Interviewer: The target is the NIF system FeS cluster assembly NifU C-terminal domain-containing protein from Eubacteriales.

Target sequence: MTEELRKIEAVLDEKVRPALRAHGGEIEIDRLEDGVLYVKLLGQCAGCPSADLTNETIVEAELVKALPELVRRAAVVQTVSDELWEQAKKLLREHHL

Starting minibinder: SLRRMLMRLERLVRALQRIMRALERSRSPEERRRLSMDQFRTVQMMYRAIAEINAEIAARAAQ

The predicted pose of the binder on its target:
């Protein structure tokens, strides 16, 4: 883990995770790229677009405040279940579309 | 008909792929909000479409 990621984890632990855990949520760093912190939301707050955008705004505000030299923005990585894709592909293949 | 249901599913798959690519490129908070809502809605429609197709296949097998 780089020193940069260690600093970001410390801010998440102090400023972000307590509130997320109060609602059954968790957060993981996906990557830091060109000043943008990509994160995954897990648990009960995952998959709801309005909650994801609210949490994105909170994470961005806390990280930009604490570590402005490292983080300019934050973004939630949107995920679609691999199972959903496989079910759809299977049906389309089996019926020749 | 089953063919019509499958064509709808294919259109939803293509739409979801476009939305996900657009989200990867978006820098605007307002655009990201719109695309995230579109992604969520499209995913829900895909689940419903798959359920309808599976129900139709099961109904035909029972005949």
């Amino acid at each position: 883990m780089t020193e940069e990621l260690r600093k970001i984890e410390a801010v998440l632990d102090e400023k972000v995770r307590p509130a997320l855990r109060a609602h059954g949520g968790e957060i993981e760093i996906d990557r830091l790229e060109d000043g943008v912190l990509y994160v995954k939301l897990l648990g009960q707050c995952a998959g709801c677009p309005s909650a994801d955008l609210t949490n994105e705004t909170i994470v961005e505000a806390e990280l930009v405040k604490a570590l402005p030299e490292l983080v300019r923005r934050a973004a939630v990585v949107q995920t679609v279940s691999d199972e959903l894709w496989e079910q759809a592909k299977k049906l389309l293949r089996e019926h020749h579309l | 008909s089953l063919r019509r249901m499958l064509m709808r599913l294919e259109r939803l798959v293509r739409a979801l792929q476009r939305i996900m690519r657009a989200l990867e490129r978006s820098r605007s908070p307002e655009e990201r909000r719109r695309l995230s809502m579109d992604q969520f809605r499209t995913v829900q429609m895909m689940y419903r479409a798959i359920a309808e197709i599976n129900a139709e296949i099961a109904a035909r097998a029972a005949q």

Designer: All structures and binding outcomes here are computed predictions, not measurements.

Interviewer: The first candidate changes the binder's L to Y at position 16 and Y to W at position 47. Stronger binder, weaker binder, or no change?

Designer: Predicted weaker, so the starting design remains the current lead. There, L16 rests against target V80 and W85, and Y47 against target L84. The candidate has no reliable placement on the target. The larger rings may crowd the interface, but neither can be blamed alone.

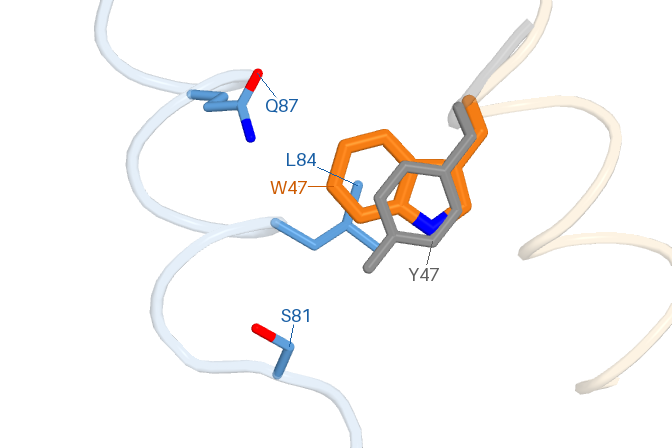
Y to W at position 47, overlaid on the earlier pose, with the old side chain gray, the new orange, and target S81, L84 and Q87 blue. Each close-up shows one of several predicted models, with close polar atoms joined by dashes; only those that persist from model to model count as bonds in the text.

Interviewer: How do L to Y at position 6 and L to I at position 9 affect recognition?

Designer: Predicted recognition suffers, and both are dropped. L6 contacts target L91, H95 and L97, while L9 nestles against target A88, L91 and L92. The new arrangement is uncertain; a bulky ring or a branch nearer the backbone may fit this helical surface poorly.

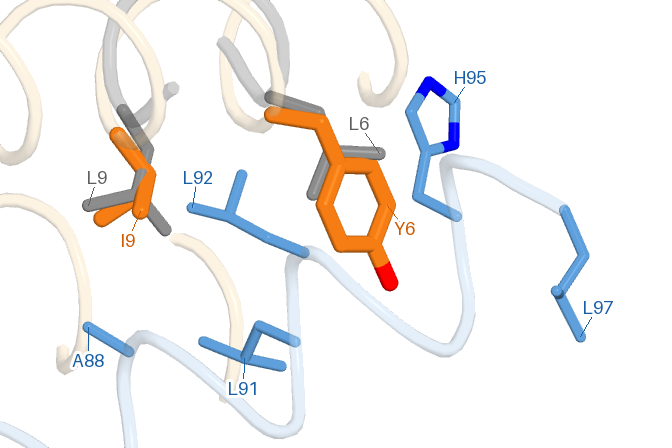
L to Y at position 6 and L to I at position 9, with target A88, L91, L92, H95 and L97.

Interviewer: Is L to F at position 9, with I to V at position 50, neutral?

Designer: No, it's predicted to be detrimental. L9 and I50 meet target A88 and L91 from different binder helices. Phenylalanine might crowd that patch or valine leave a gap, though no dependable structure shows which. The lead stays.

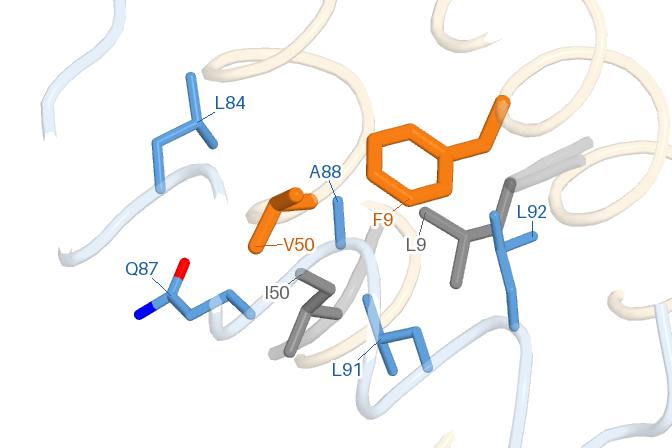
L to F at position 9 and I to V at position 50, with target Q87, A88, L91 and L92.

Interviewer: Sort R to Q at position 27: stronger, weaker or unchanged?

Designer: Essentially unchanged in the prediction, so it isn't kept. Binder loop residue R27 lies near target R73, also positive. Glutamine replaces that pairing with a hydrogen bond from its backbone, to no evident benefit.

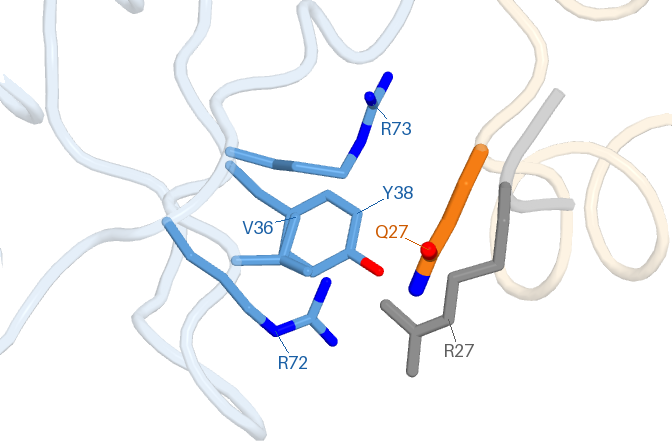
R to Q at position 27, with target Y38, R72 and R73.

Interviewer: What does F to Y at position 40 do for recognition?

Designer: Modelled recognition looks the same, and F40 stays. Either ring, on the binder's second helix, lies against target P49. Tyrosine also reaches target G47, which apparently adds little.

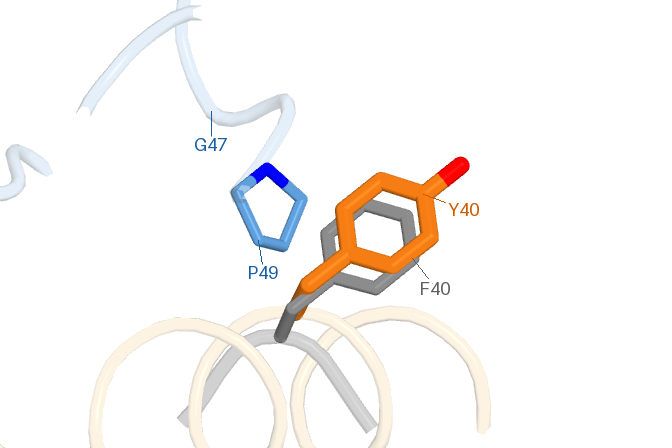
F to Y at position 40, with target G47 and P49.

Interviewer: Are L to Q at position 6 and S to L at position 36 neutral together?

Designer: Yes, computed as neutral, so neither is adopted. Q6 trades leucine's hydrophobic contacts for a hydrogen bond to the backbone of target L91. L36 settles against target P49 and L53, which serine only grazes. A loss and a gain could be cancelling.

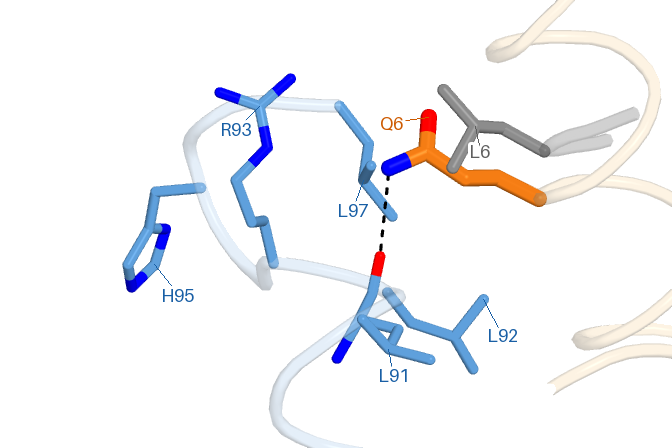
L to Q at position 6, with target L91, H95 and L97.

Interviewer: Where do L to T at position 6 and Y to H at position 47 fall: stronger, weaker or unchanged?

Designer: No real change is predicted, and the lead stands. T6 keeps only target H95 of leucine's partners, H47 still meets target L84, and binder S36 gains contact with target P49. Both mutated positions seem to accept smaller, polar residues.

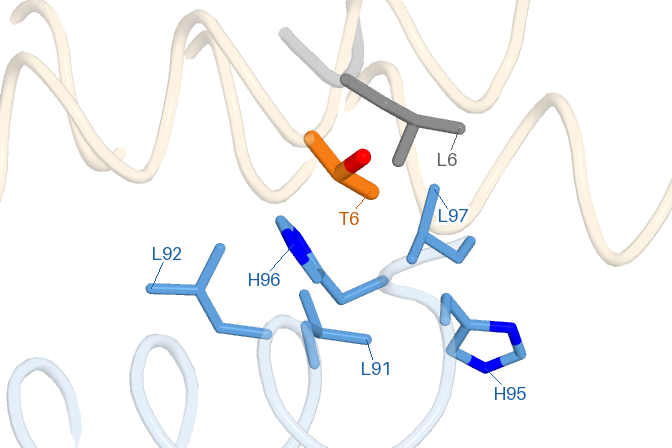
L to T at position 6, with target L91, H95 and L97.

Interviewer: Help me understand the effect of Q to S at position 39.

Designer: Predicted recognition is much the same, so Q39 remains. Glutamine skims target Q78 and V80, whereas serine sits against Q78. Among other shifts, binder R32 loses its salt bridge to target E56 and gains contact with target Y38, without net advantage.

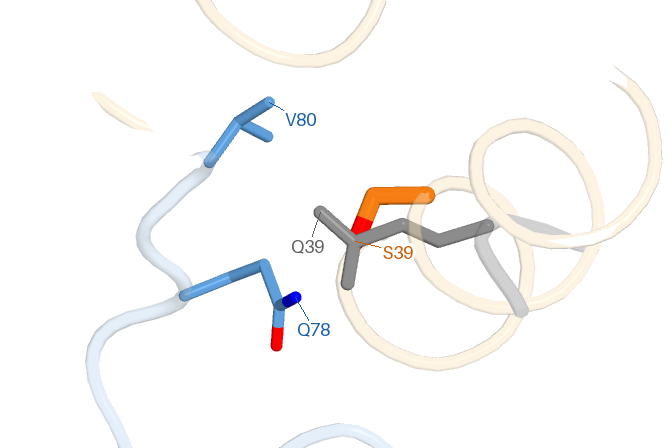
Q to S at position 39, with target Q78 and V80.

Interviewer: Is Y to K at position 47 neutral for binding?

Designer: Yes, by prediction, and it isn't retained. Lysine hardly reaches target L84, where tyrosine rests, and binder R32 again loses its bridge to target E56. Neither interaction appears essential.

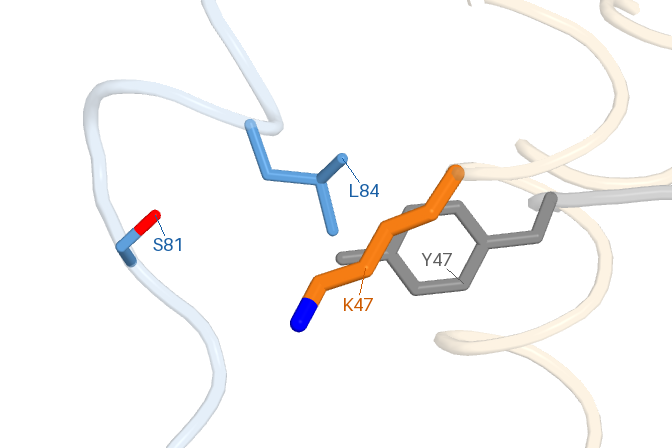
Y to K at position 47, with target S81 and L84.

Interviewer: Stronger, weaker or unchanged for L to V at position 2 plus L to Q at position 9?

Designer: Predicted far weaker, so both are discarded. No convincing complex emerges. L2 only brushes target H95, while L9 sits against the nonpolar target residues A88, L91 and L92. A polar amide there is the likelier cause, though this pair doesn't isolate it.

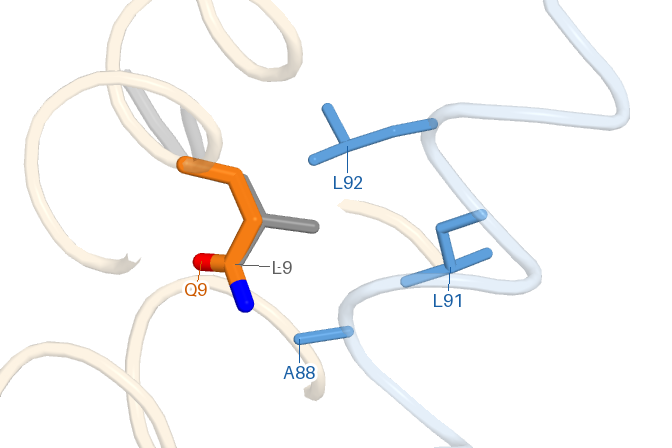
L to Q at position 9, with target A88, L91 and L92.

Interviewer: How does recognition respond to V to S at position 43?

Designer: It's expected to stay about level, and V43 is kept. Valine contacts target V80 and L84, which serine scarcely reaches. Evidently some hydrophobic contacts contribute little.

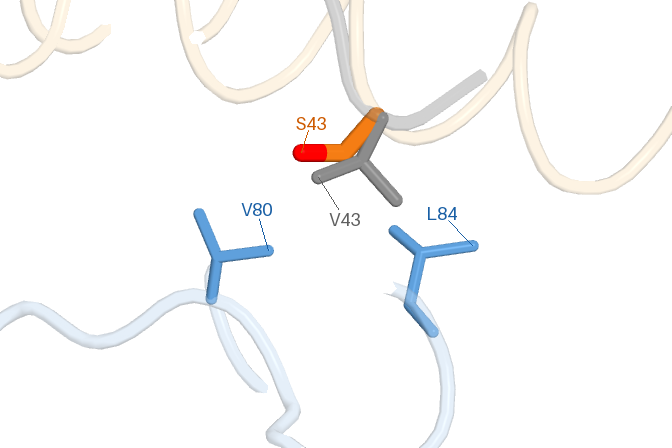
V to S at position 43, with target V80 and L84.

Interviewer: Does I to L at position 50 count as neutral?

Designer: Yes, as modelled, so I50 stays. Leucine keeps target Q87 and A88 but loses L91, and binder L6 loses target L97. A similarly sized hydrophobic residue seems adequate here.

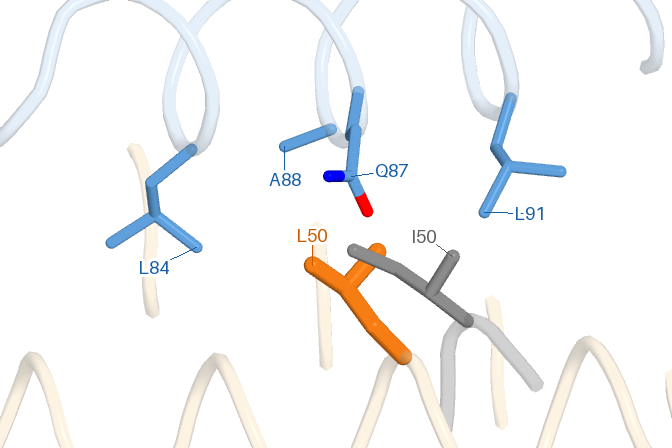
I to L at position 50, with target Q87, A88 and L91.

Interviewer: How would you classify L to D at position 9 with Q to L at position 17?

Designer: As a much weaker predicted binder, which is set aside. In the lead, Q17 lies against target W85 and L9 against the nonpolar patch. Burying aspartate's charge there would probably be costly, but the binding geometry is unresolved, and position 17 may contribute.

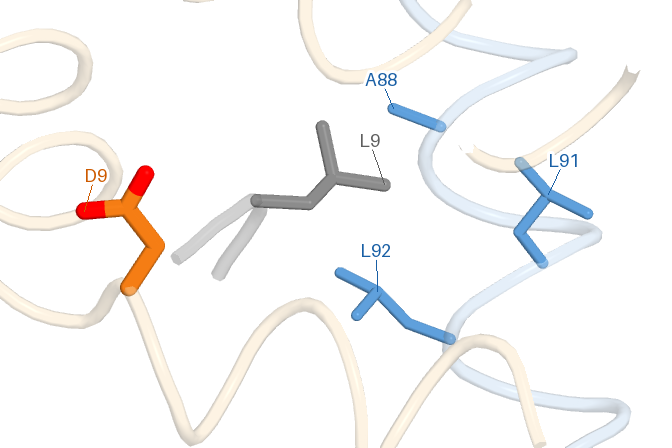
L to D at position 9, overlaid on the earlier pose, with target A88, L91 and L92.

Interviewer: What happens to recognition with L to G at position 9?

Designer: It suffers greatly in the prediction, so L9 stays. Glycine removes the side chain that meets target A88, L91 and L92, and no trustworthy placement remains. This single mutation shows that position 9 matters, plausibly through both packing and helix stability.

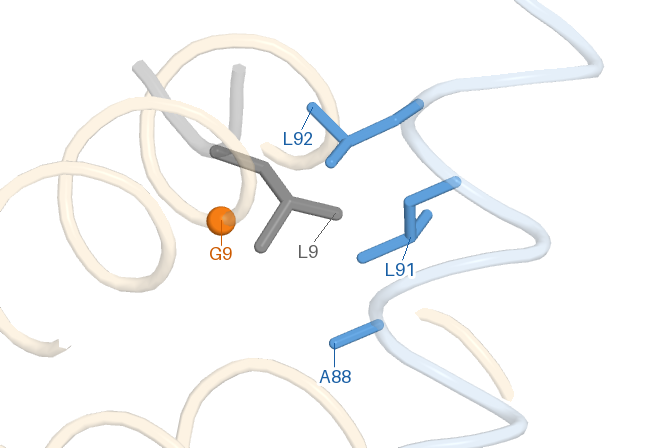
L to G at position 9, with target A88, L91 and L92.

Interviewer: Is M to W at position 46 a neutral change?

Designer: No, it's predicted to be severely detrimental, and M46 remains. Flexible methionine fits against target L84. Tryptophan's large, rigid ring may not have room, although there is no reliable structure to confirm that.

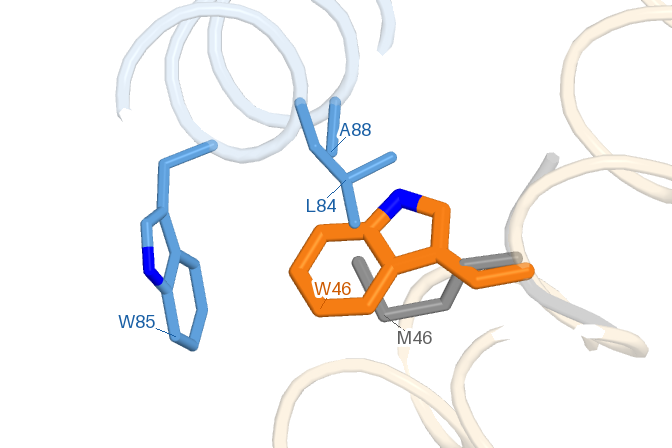
M to W at position 46, overlaid on the earlier pose, with target L84, W85 and A88.

Interviewer: Sort S to M at position 36: stronger, weaker or unchanged?

Designer: Predicted stronger, and it becomes the current lead. Serine only grazes target P49, L53 and Q78, while methionine lies across target P49, D52, L53 and V76. Its long, nonpolar chain probably fills space that serine leaves open. Elsewhere, binder E24 gains a salt bridge with target R31, while binder M20 and I50 lose contact with target V80 and Q87, respectively.

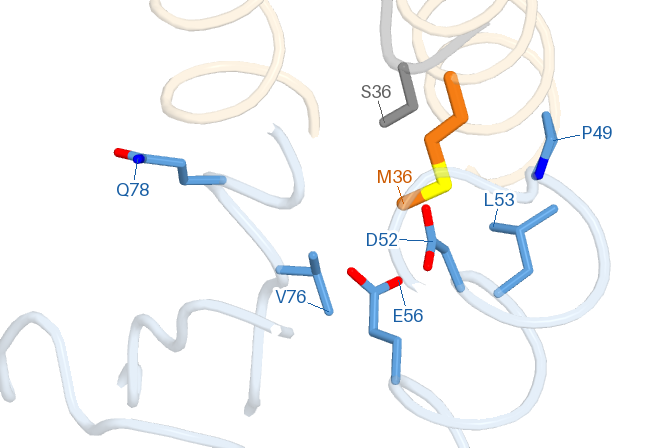
S to M at position 36, with target P49, D52, L53 and V76.

Interviewer: I wonder how L to M at position 9 affects recognition.

Designer: Predicted recognition roughly matches the new lead, which keeps L9. Methionine meets the same target residues, A88, L91 and L92, suggesting that a flexible hydrophobic chain of similar size can stand in for leucine.

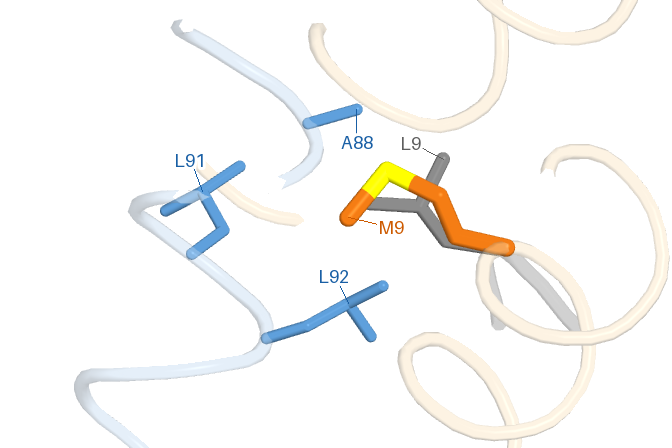
L to M at position 9, with target A88, L91 and L92.

Interviewer: Is R to M at position 33 neutral?

Designer: No, it's predicted to be beneficial, and joins M36 in the current lead. Both arginine and methionine contact target L53, so the contacts don't explain the gain. An uncharged side chain may simply suit that leucine better.

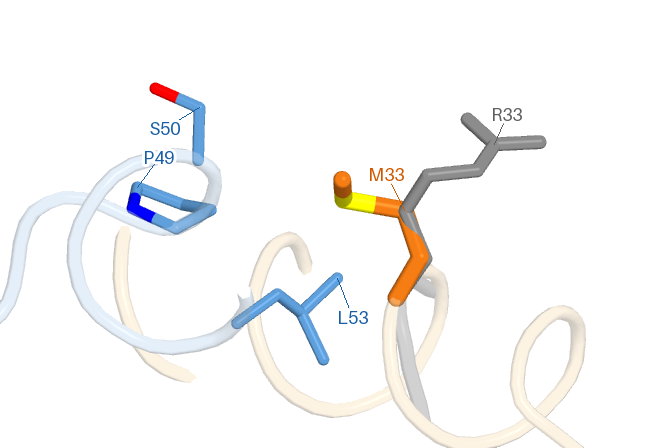
R to M at position 33, with target P49, S50 and L53.

Interviewer: And M to I at position 20 with I to E at position 57: stronger, weaker or unchanged?

Designer: Stronger by prediction, so both carry forward. I20 keeps methionine's contacts with target Q78 and W85. E57 hydrogen bonds to target H95, where isoleucine merely rests, although it approaches the target's similarly negative E94. Binder M33 also gains target S50, and binder Q39 shifts its hydrogen bond with target T79 to that residue's backbone. The new bond to H95 may help, but neither mutation can take sole credit.

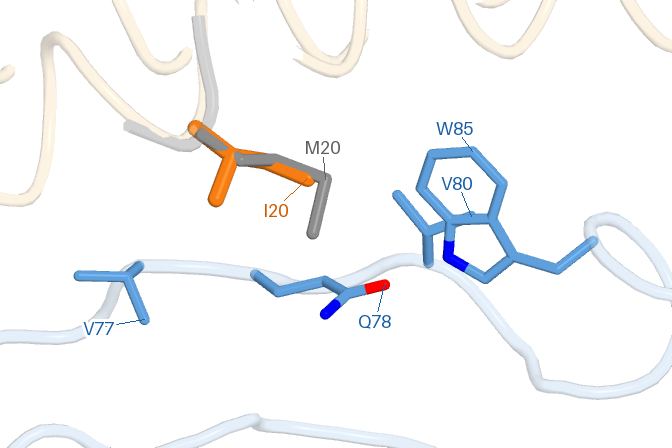
M to I at position 20, with target V77, Q78, V80 and W85.

Interviewer: Which design is best overall?

Designer: That last candidate, carrying I20, M33, M36 and E57. It is predicted to bind far better than the start, with a confidently modelled interface.

Final sequence: SLRRMLMRLERLVRALQRIIRALERSRSPEERMRLMMDQFRTVQMMYRAIAEINAEEAARAAQ

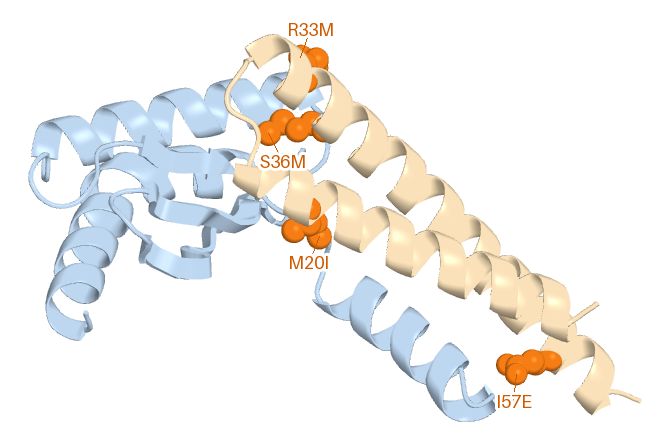
The final complex, with the target pale blue, the binder pale orange, and side chains that differ from the start as orange spheres.

Interviewer: What does this target want from a binder?

Designer: The predictions favor well-fitted hydrophobic side chains on two patches. Against target A88, L91 and L92, binder position 9 does best with leucine or methionine, supported by isoleucine or leucine at 50. Around target P49 and L53, they favor methionine at binder positions 33 and 36. They also favor I20 and E57 as a pair, facing target W85 and H95, respectively.

Binder positions 6, 27, 39, 40, 43 and 47 tolerate some substitutions without predicted gain. The clearest things to avoid are glycine at 9 and tryptophan in place of the flexible methionine at 46. Candidates with polar, charged, aromatic or beta-branched residues at 9 also fare worse, as does the one with larger rings at 16 and 47, though all of that evidence comes from paired mutations.